Tuning a minibinder against a ChsH2 zinc ribbon protein

The target is a bacterial protein containing a ChsH2 rubredoxin-like zinc ribbon domain, and the binder is a 69-residue, three-helix miniprotein. All structures and outcomes here are computed, not measured.

Target sequence, possibly a single domain: MIDFSMYELKEPKISAYRCESCGTLYYPAPMVCKTCNCRRDPVTDRGWEKFDLEGPCTLLSWTRLWNLPEGYTKKNMLFGIVEFENGLRASGQLEVDEPKTGMKLVSTVVESDERPGNPVKVFVFKQ

Starting binder: SNSPILYAIFYIRDVAIQLADEGDRDKAIKVMDDMQRDLEEEVKKDPDLKDYLDFFEQLKALFLRFINQ

Backbone model:
């Protein structure tokens, strides 16, 4: 039986990590767990569980960026730092009307189209 | 297009946020300072990269405001 789920277009995801020895969560993945000193092999990630960093989050801080690199279609963008429900923090673009600290957002991930075979994944946070 | 530079900028930014949240404020600032220095050296080699340095400096400013709250 062919698994038709393999033919669906998959949304990009950004991974967070759990040290399997002590359960401490990280984003991005460290080379050494600061709780239990377990080392991560960056090739295999043995002893470290990957999971998708996604879902509801809270806006902690934000700014408007006015000078964007070449290739951006917008003249500026809103950018912020958020905290997910699991306590991990990340940053990314905001798609909101009026950003306010404490605002509830939901994360998405987009890929850059400019590097076939190795796209850059970034967070976008929406109202 | 300089996707590897953008990846490095985004990665270092979230590393710094993580370090600050873990109480390693000095290491977080050093990571941001080191990245800025590396970008400044790249701009000397290729002035067209100035846009990436300017972009990073704005992200660093946001980070510094965040950790000083």
């Amino acid at each position: 039986m062919i698994d038709f789920s393999m033919y669906e277009l998959k949304e990009p995801k950004i991974s967070a990590y759990r040290c399997e020895s002590c359960g401490t969560l990280y984003y991005p993945a460290p080379m050494v767990c600061k709780t239990c000193n377990c080392r991560r092999d960056p090739v295999t990630d043995r002893g470290w569980e990957k999971f998708d960093l996604e879902g509801p989050c809270t806006l902690l801080s934000w700014t408007r960026l006015w000078n964007l690199p070449e290739g951006y279609t917008k003249k500026n963008m809103l950018f912020g730092i958020v905290e997910f429900e699991n306590g991990l923090r990340a940053s990314g673009q905001l798609e909101v009307d009026e950003p306010k600290t404490g605002m509830k957002l939901v994360s998405t991930v987009v890929e850059s189209d400019e590097r076939p075979g190795n796209p850059v994944k970034v967070f976008v946070f929406k109202q | 297009s300089n996707s590897p530079i953008l990846y490095a900028i985004f990665y270092i930014r979230d590393v710094a946020i993580q370090l600050a949240d873990e109480g390693d404020r000095d290491k977080a600032i050093k990571v941001m300072d080191d990245m800025q220095r590396d970008l400044e050296e790249e701009v000397k080699k290729d002035p067209d990269l100035k846009d990436y340095l300017d972009f990073f400096e704005q992200l660093k400013a946001l980070f510094l405001r965040f950790i000083n709250q």

The site combines strands and loops. The binder's first helix runs past target Tyr27, Pro28, Arg89 and Ser91, while its third covers target Leu60 to Pro69, Phe79 and Ile81. Each variant is made from the best design so far, called the parent, and changes always refer to binder residues.

1. Leu19Phe/Leu59Ala alters a leucine that grazes target Lys34 and another that rests on target Leu65 and Phe79. Given these changes, the binder is predicted to bind far worse. No reliable pose emerges. Alanine may leave a hydrophobic gap, though the bulkier Phe19 could also contribute.

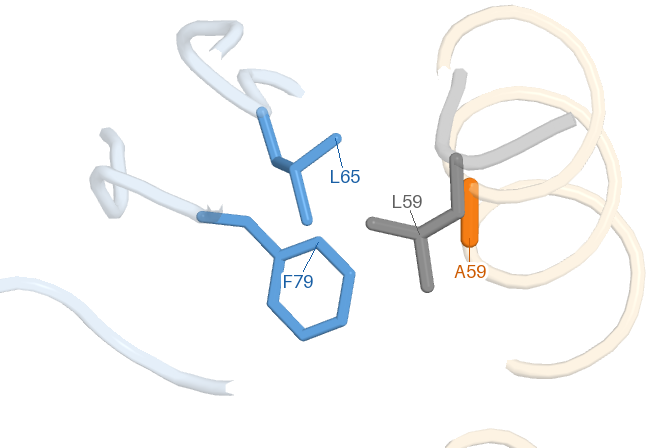
Leu59Ala beside target Leu65 and Phe79, with the old side chain gray, the new one orange and target residues blue. Throughout, dashed lines are the polar contacts of just the one model drawn; the discussion ignores those that don't recur across predictions.

2. Asp24Asn/Phe66Thr replaces a salt bridge partner of target Lys34 and a ring lying against target Leu60, Ser61, Ile81 and Arg89. The pair appears, in the model, to impair binding severely. Asn24 has no stable contact. Thr66 hydrogen-bonds to target Ser61 and keeps Ile81 but loses Leu60 and Arg89, suggesting that one polar bond cannot repay the lost charge and packing.

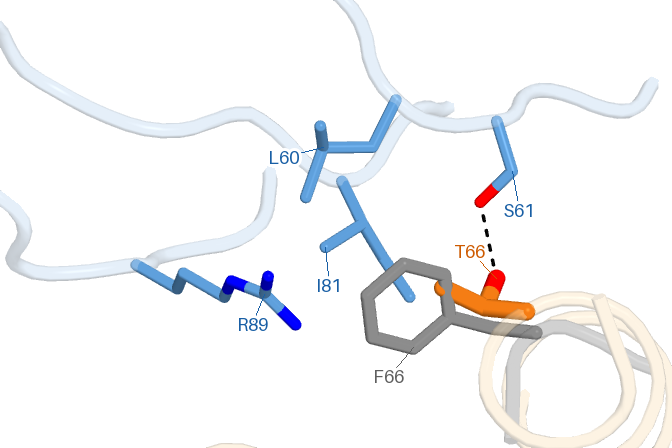
Phe66Thr with target Leu60, Ser61, Ile81 and Arg89.

3. Ser3Arg/Phe66Leu changes that same ring, plus a serine skimming target Glu114, Arg115 and Val120. This variant is predicted to bind more weakly than the parent. Arg3 finds no lasting partner, and Leu66 keeps the ring's contacts except target Arg89. Leucine may cover too little surface, or Arg3 may sit poorly near target Arg115.

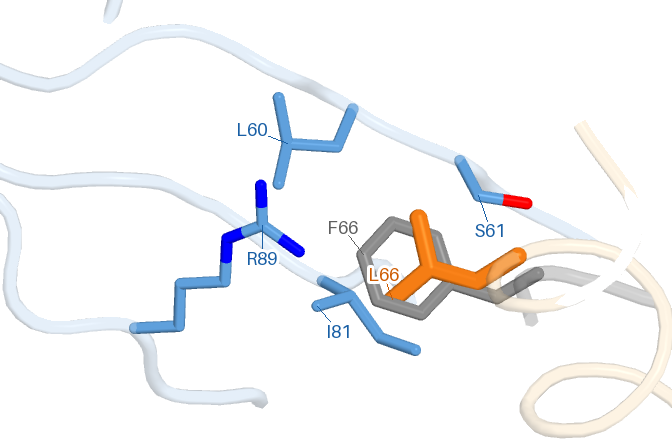
Phe66Leu with target Leu60, Ser61, Ile81 and Arg89.

4. Ser3Asn/Pro4Gly alters that serine and a proline that brushes target Arg115. The binder bearing both is expected to engage more tightly and becomes the parent. Asn3 hydrogen-bonds to target Arg115 and the Pro119 backbone and lies against Val120, while binder Ile5 and Ala8 reach target Phe4. The amide offers new bonds and glycine may let the helix tip resettle, but their effects cannot be separated.

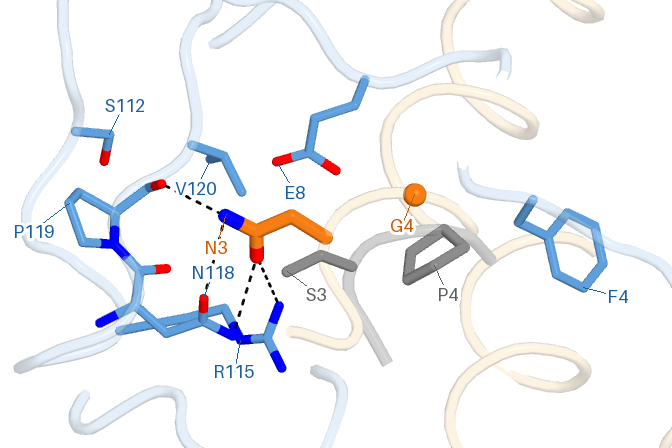
Ser3Asn/Pro4Gly with target Phe4, Glu8, Arg115, Pro119 and Val120.

5. Leu59Tyr/Phe66Gly changes the leucine on target Leu65 and Phe79 and the ring on target Leu60, Ser61 and Ile81. Predicted affinity falls sharply, and the model cannot place the binder with confidence. Glycine removes the side chain and tends to destabilize helices, while tyrosine may crowd a spot suited to leucine.

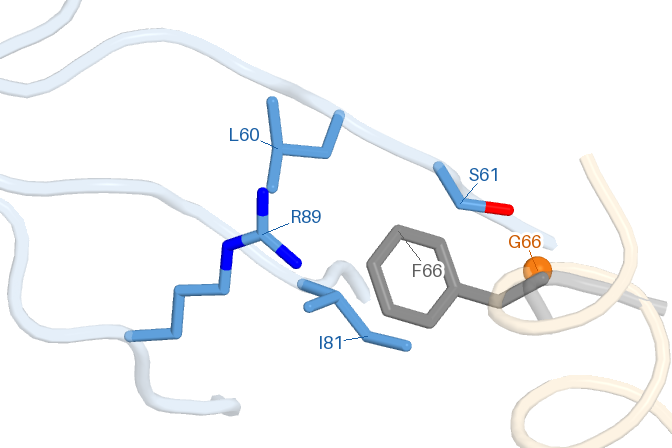
Phe66Gly, laid onto the parent's pose, with target Leu60, Ser61, Ile81 and Arg89.

6. Gly4Phe/Tyr11Phe replaces a glycine barely reaching target Phe4, Tyr7 and Glu8, and a tyrosine against target Tyr7 and Pro28. With these changes, predicted binding is much worse. The binder's Phe4 makes no consistent contact, its Phe11 keeps only target Pro28, and its Asn3 loses the bond to target Arg115. Added bulk may displace the helix tip, although the missing hydroxyl could matter too.

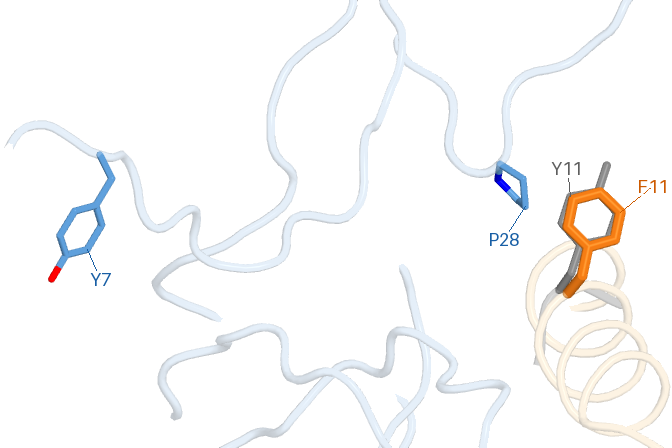
Tyr11Phe with target Tyr7 and Pro28.

7. Val15Glu/Glu22Asp changes a valine on target Pro28 and a glutamate that packs and forms a salt bridge with target Lys34. The pair appears to leave predicted binding about the same, so the parent stays. Glu15 hardly meets target Pro28, but Asp22 keeps the salt bridge. Charge may count for more than length at position 22.

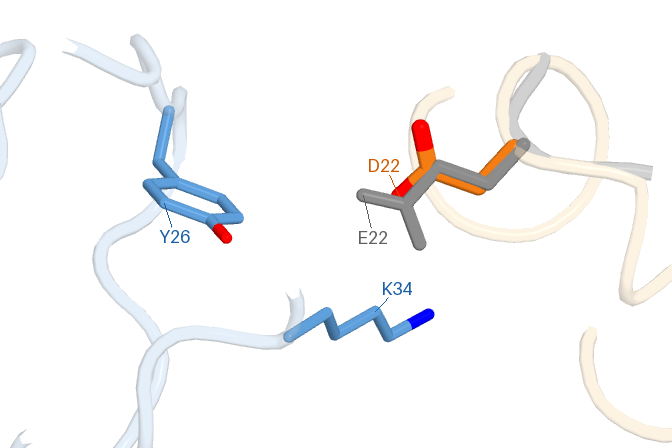
Glu22Asp with target Tyr26 and Lys34.

8. Phe55Tyr/Leu62Thr alters a ring against target Leu65, Leu68 and Pro69, and a leucine against target Ser61, Trp62, Thr63 and Ile81. This variant binds far more weakly in the prediction. Tyr55 retains only target Leu65, and Thr62 only Thr63. A hydroxyl may be unwelcome in the nonpolar patch around position 55, and beta-branched threonine suits helices poorly.

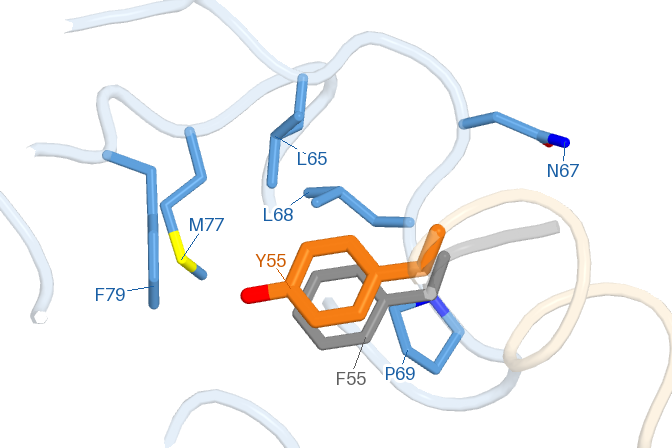
Phe55Tyr with target Leu65, Leu68, Pro69 and neighbors.

9. Val15Glu/Asp51Ser revisits the valine on target Pro28 and replaces an aspartate resting on target Pro69. The resulting binder is modelled as engaging more tightly, and both changes carry forward. Glu15 again only grazes target Pro28. Ser51 sits against target Pro69 and Glu70 and hydrogen-bonds to the latter's backbone. Removing an acid near that glutamate plausibly eases repulsion, though neither change is tested alone.

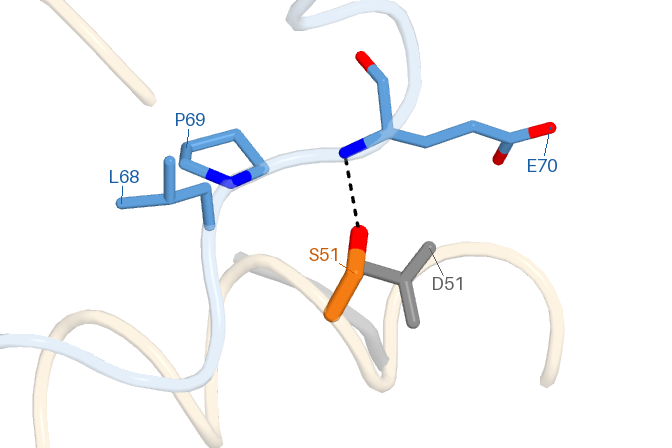
Asp51Ser with target Leu68, Pro69 and Glu70.

10. Tyr7Phe/Leu39Phe changes a tyrosine against target Tyr7, Pro12 and Val120, and a second-helix leucine on target Phe4. Predicted affinity worsens. Binder Phe7 loses target Pro12. Phe39 still meets target Phe4, but binder Met35 no longer does, so the larger ring may disturb the packing around it.

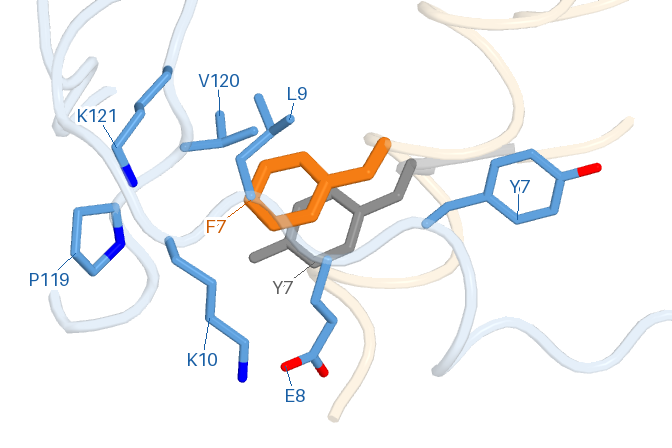
Tyr7Phe with target Tyr7, Val120 and neighbors.

11. Tyr7Met/Leu62Ala replaces the same tyrosine and the leucine now spanning target Ser61 to Thr63, Phe79 and Ile81. Given both, the binder will likely bind much as before, and the parent is kept. Met7 holds target Pro12 and Val120, so the tyrosine hydroxyl seems dispensable. Ala62 touches only target Phe79, and the contacts do not explain why this costs so little.

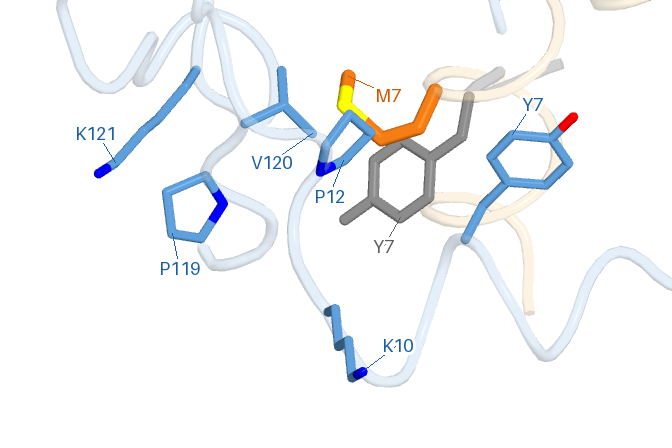
Tyr7Met with target Tyr7, Pro12, Val120 and neighbors.

12. Phe10Glu/Asp48Asn alters a ring on target Val120 and an aspartate just within reach of target Glu70. The changes appear to have little effect on predicted binding and are not kept. Glu10 only skims target Arg115, and Asn48 remains marginal. Neither position seems to contribute much.

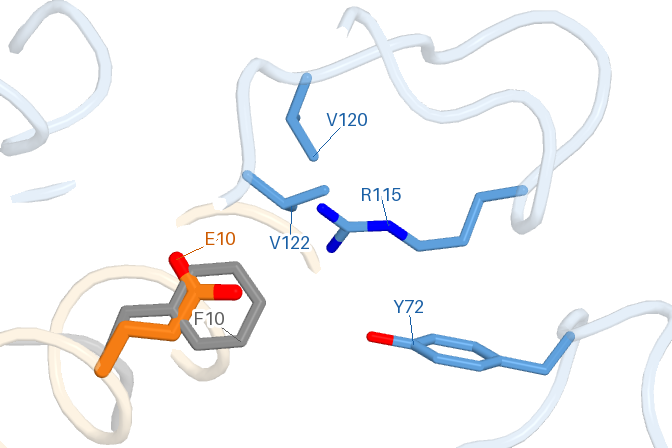
Phe10Glu with target Tyr72, Arg115, Val120 and Val122.

13. Ser1Gly/Asp21Met replaces a serine hydrogen-bonded to target Glu8 and an aspartate salt-bridged to target Arg89. This variant is expected to bind more weakly than the parent. Gly1 barely reaches target Glu8, and Met21 lies against target Leu88 and Arg89 with no charge to offer. Binder Asp14 and Gln18 also lose bonds to the target backbone, suggesting that the polar network loosens.

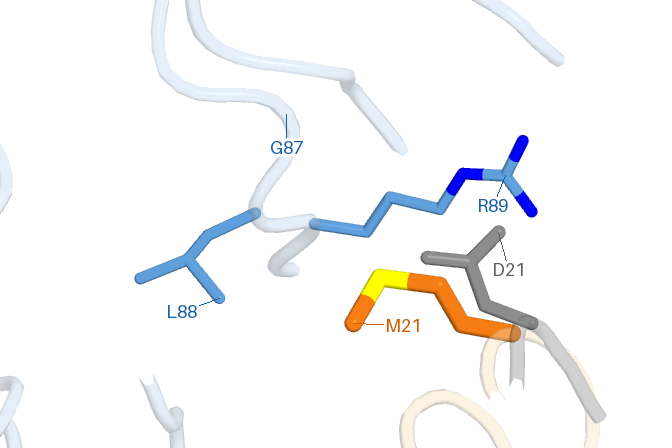
Asp21Met with target Gly87, Leu88 and Arg89.

14. Leu6Gln/Leu62Tyr changes a leucine on target Arg115 and the leucine over target Ser61 to Thr63, Phe79 and Ile81. The binder bearing them is predicted to engage about as tightly as the parent, which stays. Gln6 shifts to target Val120. Tyr62 keeps the leucine's partners and adds hydrogen bonds to target Ser61 and the Trp62 backbone. Losses elsewhere, including binder Phe55 against target Leu65, may offset these gains.

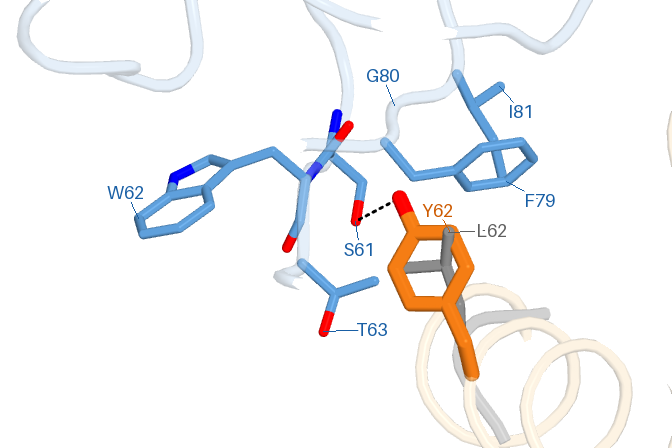
Leu62Tyr with target Ser61, Trp62, Thr63, Phe79 and Ile81.

15. Ile12Val/Gln69Leu alters an isoleucine that grazes target Ile2 and a terminal glutamine that grazes target Leu60 and Ser61. Computed affinity drops. Neither new residue holds a stable contact, but the old contacts were so light that they hardly explain the decline.

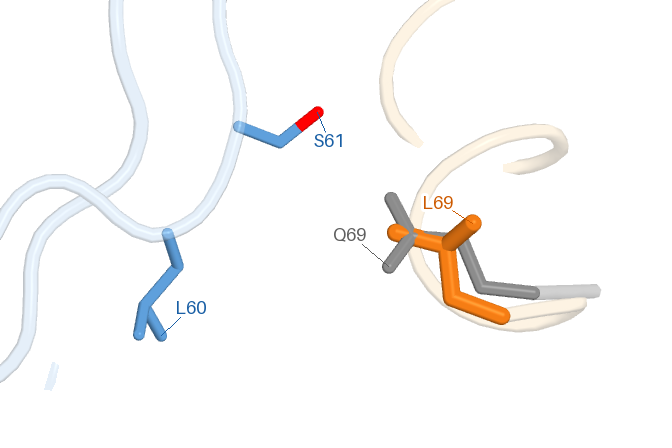
Gln69Leu with target Leu60 and Ser61.

16. Leu19Asp/Arg65Ser replaces the leucine near target Lys34 and an arginine hydrogen-bonded to the target Trp62 backbone. In the model, the pair appears to impair binding. Neither replacement settles against the target, and binder Asp14 loses its bond to the target Ser91 backbone. Serine is probably too short to stand in for arginine, and aspartate may weaken the first helix.

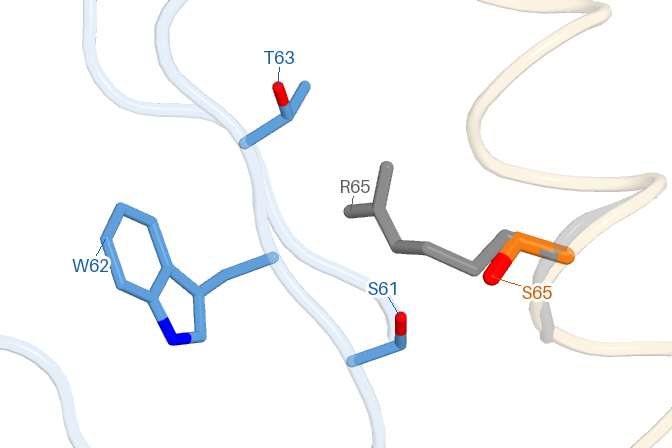
Arg65Ser with target Ser61, Trp62 and Thr63.

17. Ile12Tyr/Asp38Ser changes the isoleucine near target Ile2 and an aspartate that touches target Met1 and Ile2 and bonds to the Ile2 backbone. This variant is predicted to bind more strongly, and both changes are kept. Tyr12 packs against target Ile2 and Tyr7, hydrogen-bonding to the latter. Ser38 preserves the backbone bond and reaches target Phe4. Together they seem to fit the target's N-terminal segment more closely.

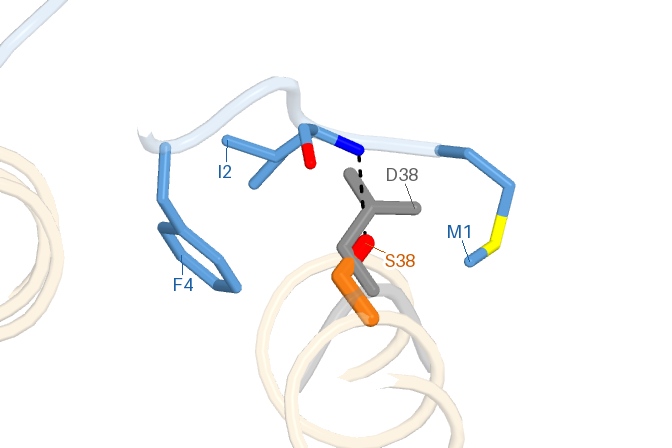
Asp38Ser with target Met1, Ile2 and Phe4.

The best design carries Ser3Asn/Pro4Gly/Ile12Tyr/Val15Glu/Asp38Ser/Asp51Ser. Its modelled interface is confident, and it is predicted to bind far better than the starting binder.

Final binder: SNNGILYAIFYYRDEAIQLADEGDRDKAIKVMDDMQRSLEEEVKKDPDLKSYLDFFEQLKALFLRFINQ

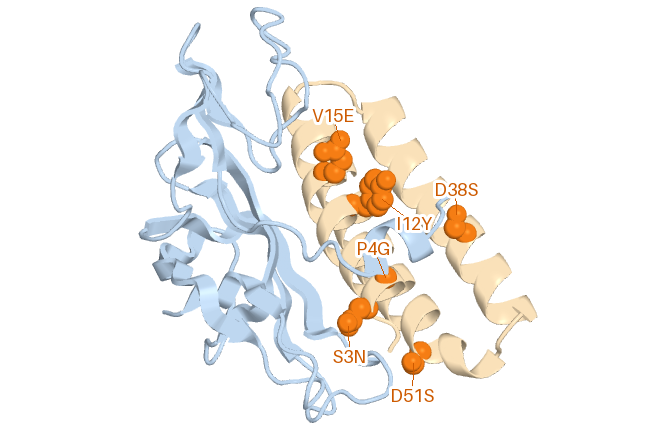
The final complex, with the target pale blue, the binder pale orange and side chains that differ from the start as orange spheres.

Because changes come in pairs, lessons about single positions remain inferences. On the third helix, the predictions favor nonpolar packing: binder Phe55 on target Leu65, Leu68 and Pro69, binder Leu59 on target Leu65 and Phe79, and binder Phe66 on target Leu60 and Ile81. Binder position 62 is more forgiving, accepting alanine or tyrosine.

They also favor a polar network: binder Asp14 and Gln18 bonding around target Tyr27, Pro28 and Ser91, acids at binder 21 and 22 facing target Arg89 and Lys34, and binder Arg65 reaching the target Trp62 backbone. At the edges, they favor Asn3 with Gly4, a neutral Ser51 beside target Glu70, and Tyr12 with Ser38 against the target's N-terminal segment.

The predictions argue against shrinking binder Phe66, resizing Leu59, adding a hydroxyl at 55, putting bulk at 4, or giving up the salt bridge to target Arg89.